Biochemist: The target, a ribosomal subunit interface protein from Candidatus Curtissbacteria, mixes acidic and basic side chains with a few greasy ones. How does a nanobody complement one charge without being repelled by its neighbour?

The target: MKVSITAIHLKEFPKAKEYAQSKIESLAKYHPHLEAVNVRLIGKKSHRGQEQDYYCELIIHIPKHRIEILDSERAINKAIDKAIERAKKTLVRYKEKGISKKHKAAIRAKTVRRI

The starting nanobody: QVQLQESGGGLVQAGGSLRLSCAASERRFGLRAVGWFRQGPGKEREFAAAIDFSEGSTYYADSVKGRFTISRDNDKNTVYLQMNSLKPDDTAVYYCAAARVLVEDDIGDPDLYQYWGQGTQVTVSS

Predicted starting complex, target first:
Amino acid sequence: MKVSITAIHLKEFPKAKEYAQSKIESLAKYHPHLEAVNVRLIGKKSHRGQEQDYYCELIIHIPKHRIEILDSERAINKAIDKAIERAKKTLVRYKEKGISKKHKAAIRAKTVRRI
Amino acid sequence: QVQLQESGGGLVQAGGSLRLSCAASERRFGLRAVGWFRQGPGKEREFAAAIDFSEGSTYYADSVKGRFTISRDNDKNTVYLQMNSLKPDDTAVYYCAAARVLVEDDIGDPDLYQYWGQGTQVTVSS
Repeated sequence: MKVSITAIHLKEFPKAKEYAQSKIESLAKYHPHLEAVNVRLIGKKSHRGQEQDYYCELIIHIPKHRIEILDSERAINKAIDKAIERAKKTLVRYKEKGISKKHKAAIRAKTVRRI
Repeated sequence: QVQLQESGGGLVQAGGSLRLSCAASERRFGLRAVGWFRQGPGKEREFAAAIDFSEGSTYYADSVKGRFTISRDNDKNTVYLQMNSLKPDDTAVYYCAAARVLVEDDIGDPDLYQYWGQGTQVTVSS
């Protein structure tokens, strides 16, 4: 699994990078063929400009699929947590969906496959 | 939290047109996709159309392709569903849905959408 972690307008990037790295490494157990995870950590002033919002973008590569996730919170580690939990759910879903689809295809070997 | 509000439903004669609107409380940056789903009387909820906020690609169920057009207003955080050549079979509650996850091959899967509107009724009379 390849991991890339970058930042935009984030003062505490070294700590946030370490936190994100550990959380990303945990994703490998949720899908057997996790190829890559690209992370962008973003600091941005709120719509009104008075408060700092934080975003975690994940681009996740598994065979035949590209999964894009974006979550936000008032703290960077919370944005990372939110994005990682969404990633776990999505990876499990595509592991199970892949297994179910493969099983159905084996049963209906002579049938034209529906889209 | 993203809140979605549908509008534009109503009663229309077969062959007529309606435009549905979906207003989102959050700016485009926080969303990856918006989709329309519908549930007709005694039927399961089905995908109608979706728009990908990453590249602006649009997706349609076969049953509506060529008759429905999904679009967005760049400035107003609003997604539209233009429904032309309406048939009685298009009678349904139409739900707007939004997702922070985009999986291109599965954009029509309702389980990928985290936020749902309350629905707007469309009734097409013969």

Structural biologist: At first, the predictions cannot place it reliably anywhere. All structures and binding outcomes here are computed, and none has been measured. Numbering runs sequentially along each chain, without an antibody scheme.

Biochemist: What does Ser54→Lys in the binder's CDR2 do?

Structural biologist: It gives a predicted loss. Neither version docks convincingly, so contacts cannot explain why.

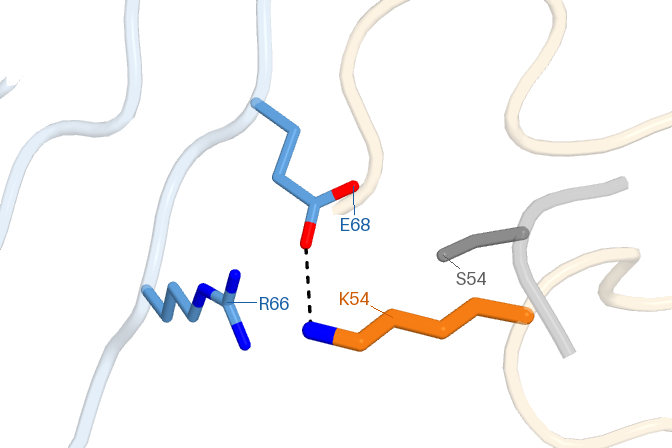
Ser54→Lys with target Arg66 and Glu68; close-ups show old side chains in gray, new ones in orange and target residues in blue. Only one of the repeated predictions is pictured each time, with dashes for its possible hydrogen bonds; the text goes by what most predictions agree on, which may be fewer bonds.

Biochemist: And Arg32→Ser/Asp106→Arg, in CDR1 and CDR3?

Structural biologist: This mutant also shows a predicted loss. One loop gives up a positive charge and the other acquires one, but the docking stays uncertain and their effects cannot be separated.

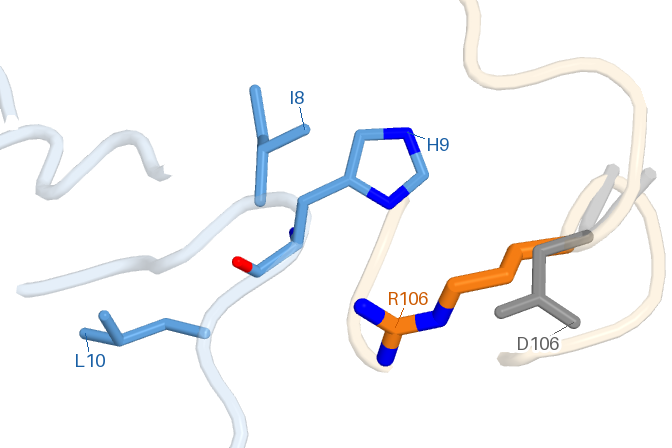
Asp106→Arg with target Ile8, His9 and Leu10, the old binder overlaid on the new pose.

Biochemist: What about reversing a CDR1 charge with Glu26→Lys?

Structural biologist: Predicted binding is essentially unchanged. The lysine finds no lasting partner on the target.

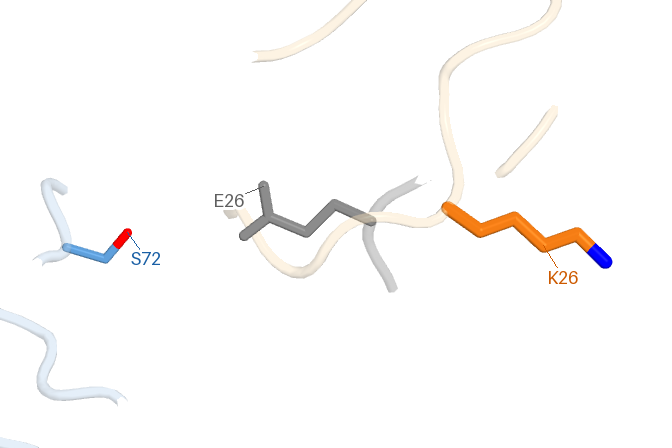
Glu26→Lys with target Ser72.

Biochemist: Asp105→Gly, in CDR3?

Structural biologist: Again, no appreciable predicted change. Dropping the carboxylate and freeing the backbone leaves the binding mode unresolved.

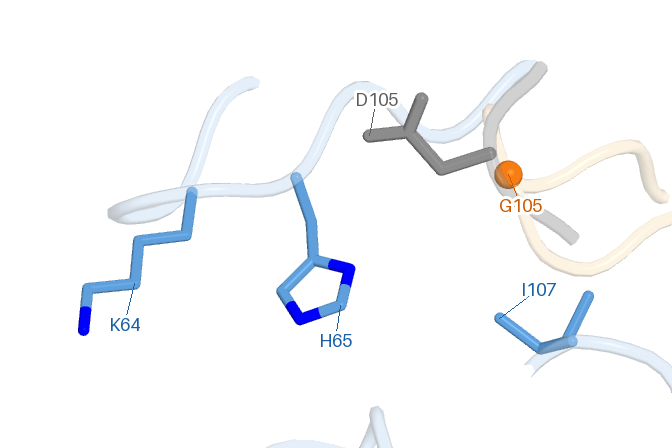
Asp105→Gly with target Lys64, His65 and Ile107.

Biochemist: How does Val103→Ile/Leu112→Tyr fare?

Structural biologist: The result is a predicted loss. Both CDR3 side chains grow, but there is no dependable interface to interpret. The starting nanobody remains the parent sequence.

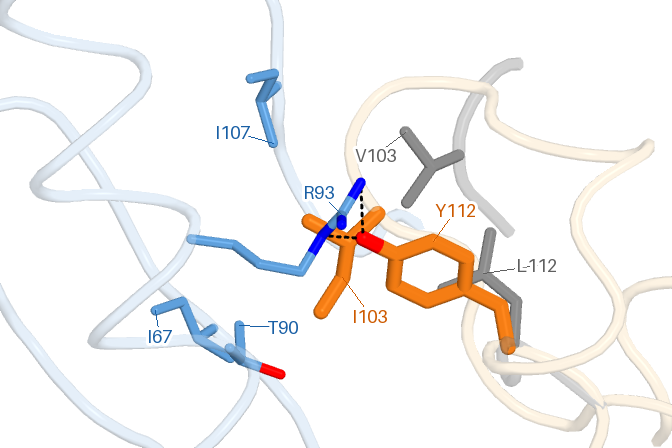
Val103→Ile/Leu112→Tyr with target Ile67, Thr90, Arg93 and Ile107, the old binder overlaid on the new pose.

Biochemist: And Gly30→Ser, in CDR1?

Structural biologist: That brings a large predicted gain and becomes the parent sequence. A defined interface appears, with Ser30 resting against target Tyr55, Leu70 and Asp71 and hydrogen-bonding to Ser72. A small polar side chain plausibly fits this partly polar strand surface, and replacing glycine may also steady the loop.

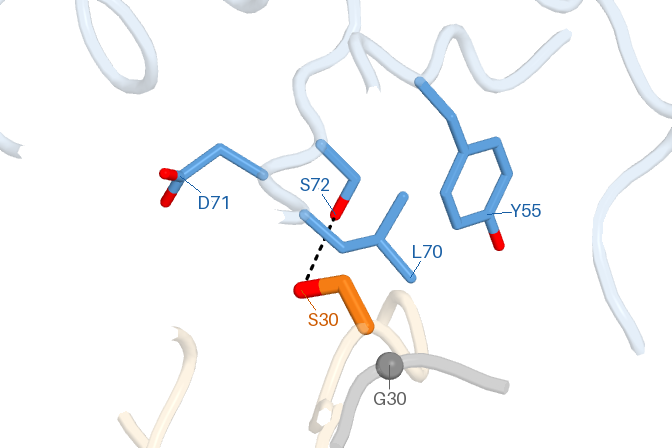
Gly30→Ser with target Tyr55, Leu70, Asp71 and Ser72.

Biochemist: What follows from Glu55→Arg in CDR2?

Structural biologist: A predicted gain, and it joins Ser30 in the parent sequence. The glutamate has no consistent contact, whereas the arginine forms a salt bridge with target Glu68 as the nanobody shifts. That attraction apparently outweighs being near the target's positive Arg66.

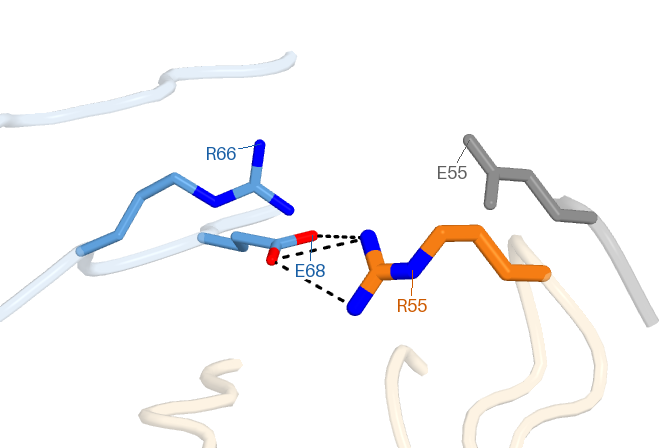
Glu55→Arg with target Arg66 and Glu68.

Biochemist: What about Val101→Ile in CDR3?

Structural biologist: The prediction stays about level, so valine is kept. Isoleucine preserves the packing against target Ile69 and also reaches Arg86. However, the pose moves: binder Arg32 leaves target Glu68 and touches Glu57, and Ser30 loses its hydrogen bond. These changes may offset one another.

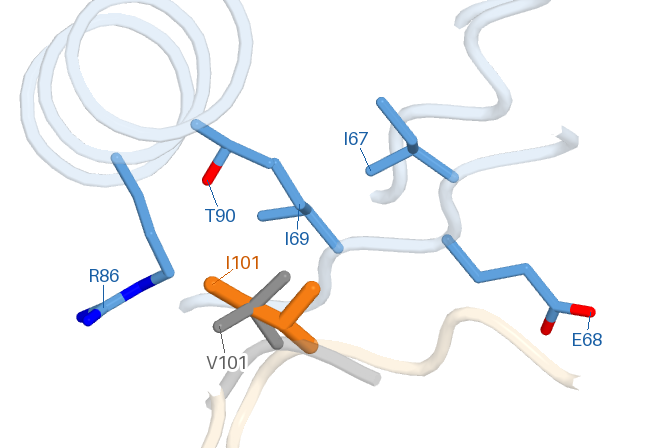
Val101→Ile with target Ile67, Glu68, Ile69, Arg86 and Thr90.

Biochemist: And the combination Arg100→Lys/Val101→Ile?

Structural biologist: Neither gain nor loss is predicted. Like arginine, Lys100 makes a backbone hydrogen bond with target Leu70 and lies against Arg86 despite their like charges. A main-chain bond needs no particular side chain, which may explain the tolerance. Ile101 again reaches Arg86, while Ser30's hydrogen bond and binder Val103's contact with target His65 disappear.

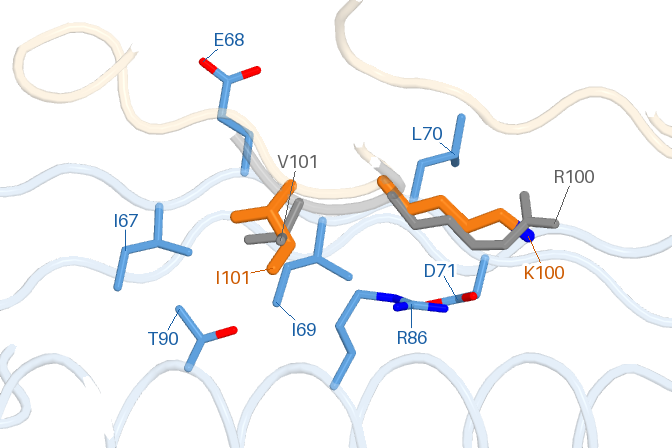
Arg100→Lys/Val101→Ile with target Ile67 through Asp71, Arg86 and Thr90.

Biochemist: What happens with Glu104→Asp in CDR3?

Structural biologist: It produces a large predicted loss. Glutamate only grazes target Arg66, while aspartate hydrogen-bonds to His65 and the Arg66 backbone. But the nanobody shifts, and its Arg28 loses the packing against target Asp53 and Ser72 and the salt bridge to Glu73. New bonds in CDR3 seem to come at CDR1's expense.

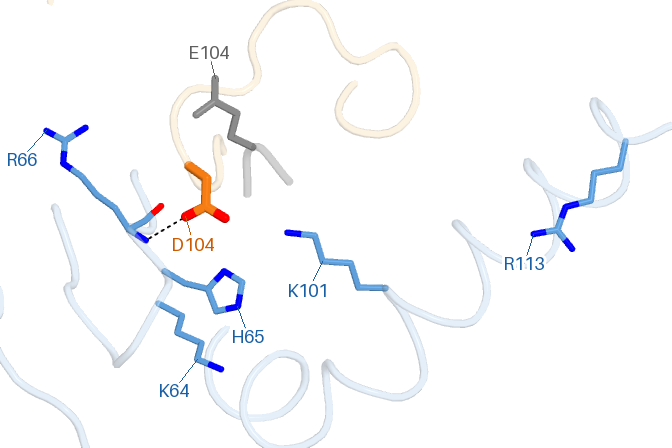
Glu104→Asp with target Lys64, His65, Arg66, Lys101 and Arg113.

Biochemist: And Leu102→Phe/Ile107→Tyr, also in CDR3?

Structural biologist: Predicted binding hardly moves. Phe102 keeps leucine's packing and backbone hydrogen bond with target Glu68, and binder position 107 stays clear of the target either way, so the rings find no new partners. Binder Arg28 loses its salt bridge to Glu73 at little apparent cost.

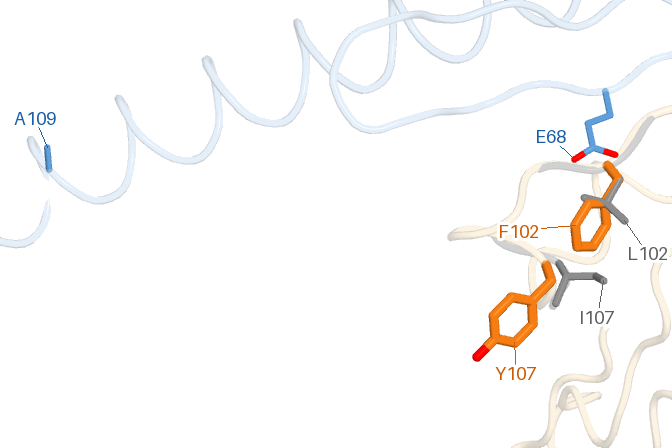
Leu102→Phe/Ile107→Tyr with target Glu68 and Ala109.

Biochemist: Thr58→Asp, in CDR2?

Structural biologist: Here the predicted loss is large. Threonine makes no persistent contact, and aspartate merely brushes target Ala109. The pose changes, binder Glu104 gains a backbone bond with target Arg66, and the Arg28 salt bridge and Ser30 hydrogen bond both go. Each goes harmlessly in other mutants, so the contacts do not fully explain this drop.

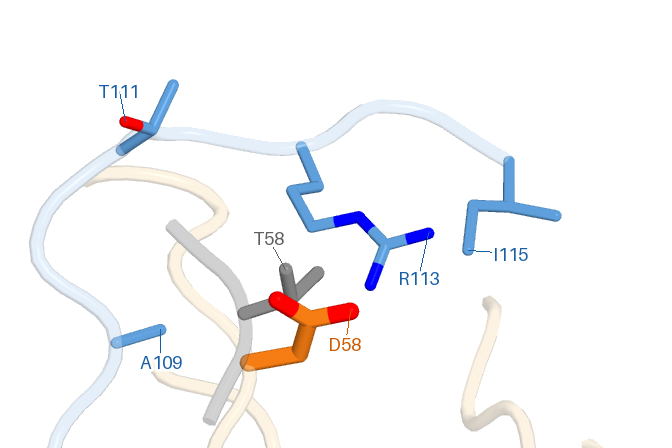
Thr58→Asp with target Ala109, Thr111, Arg113 and Ile115.

Biochemist: What does Arg28→Thr do in CDR1?

Structural biologist: A large loss is predicted. Arginine lies across target Asp53, Ser72 and Glu73, with a backbone hydrogen bond to Ser72 and a salt bridge to Glu73. Threonine keeps none of this, the nanobody moves, and Ser30 parts from target Asp71. The long, positive side chain probably anchors CDR1 on this acidic patch, even with target Arg74 nearby.

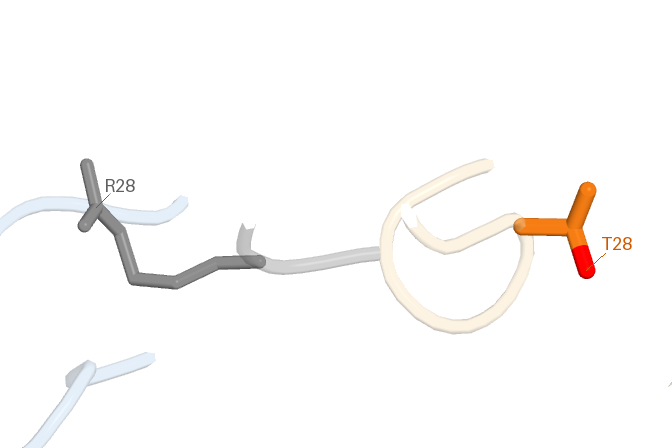
Arg28→Thr, the old binder overlaid on the new pose, with no target residue close enough to draw.

Biochemist: And Arg27→Tyr/Glu104→Pro, in CDR1 and CDR3?

Structural biologist: This pair suffers a large predicted loss, leaving the parent sequence as it is. Arg27 forms salt bridges with target Glu51 and Asp53, whereas tyrosine holds on to nothing. Pro104 and binder Val101 now press against target Arg66 and Arg86 respectively, but the pose shifts and Arg28's packing is lost. Either the missing charge or the rigid proline could be responsible.

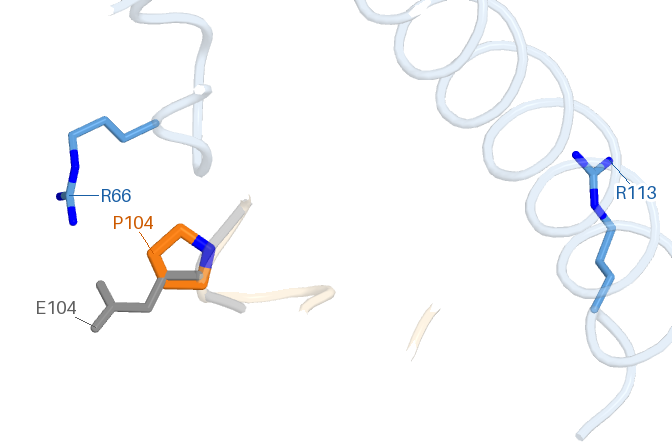
Glu104→Pro with target Arg66 and Arg113.

Biochemist: What about Arg32→Leu/Ser54→Lys, in CDR1 and CDR2?

Structural biologist: Together they yield a predicted gain and are carried forward. Leu32 gives up arginine's salt bridges to target Glu57 and Glu68, and packs against Glu68, Ile69 and Leu70. Where Ser54 has no stable contact, lysine takes over those salt bridges, although it sits near target Arg66. Ser30's hydrogen bond and Val103's contact with His65 go, as does an unfavorable approach of binder Asp52 to Glu68.

The pair seems to divide the work, with leucine covering nonpolar surface and lysine satisfying the acids. Neither earns the credit alone. Ser54→Lys by itself is a predicted loss in the starting nanobody, so its value probably depends on the surrounding sequence and pose.

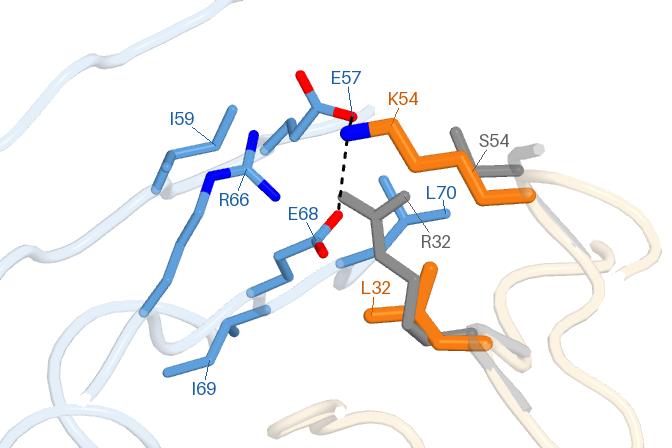
Arg32→Leu/Ser54→Lys with target Glu57, Ile59, Arg66, Glu68, Ile69 and Leu70.

Biochemist: Which design is best overall?

Structural biologist: Gly30→Ser/Arg32→Leu/Ser54→Lys/Glu55→Arg, with a large predicted gain over the start and a confidently modelled interface.

Its sequence: QVQLQESGGGLVQAGGSLRLSCAASERRFSLLAVGWFRQGPGKEREFAAAIDFKRGSTYYADSVKGRFTISRDNDKNTVYLQMNSLKPDDTAVYYCAAARVLVEDDIGDPDLYQYWGQGTQVTVSS

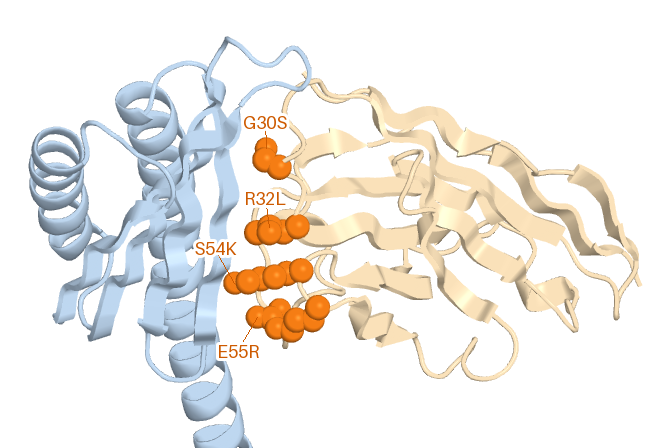
The final complex, with the target pale blue, the binder pale orange and side chains that differ from the start as orange spheres.

Biochemist: So what does this target want from a binder?

Structural biologist: The predictions favor matching charge patch by patch. Long, positive side chains at binder positions 27 and 28 face target Glu51, Asp53 and Glu73, and those at 54 and 55 meet the patch formed by Glu57 and Glu68. Between them, the predictions favor serine at 30, seemingly more for its fit than its dispensable hydrogen bond, and leucine at 32 when Lys54 accompanies it.

In CDR3, positions 100 and 102 bond to the target's strand through their backbones and tolerate the similar side chains tried, while Val101 and Val103 supply nonpolar packing against target Ile69, Ile67 and Tyr94. Binder Asp106 pairs with Lys97 on the target's helix, and Asp109 and Asp111 with Arg93, though no mutant isolates their contributions.

The predictions argue against threonine at 28, aspartate at 58 or 104, and the Tyr27/Pro104 pair, and extra CDR3 bulk brings no predicted benefit. Above all, they disfavor new local contacts that come with pulling CDR1 off its acidic patch.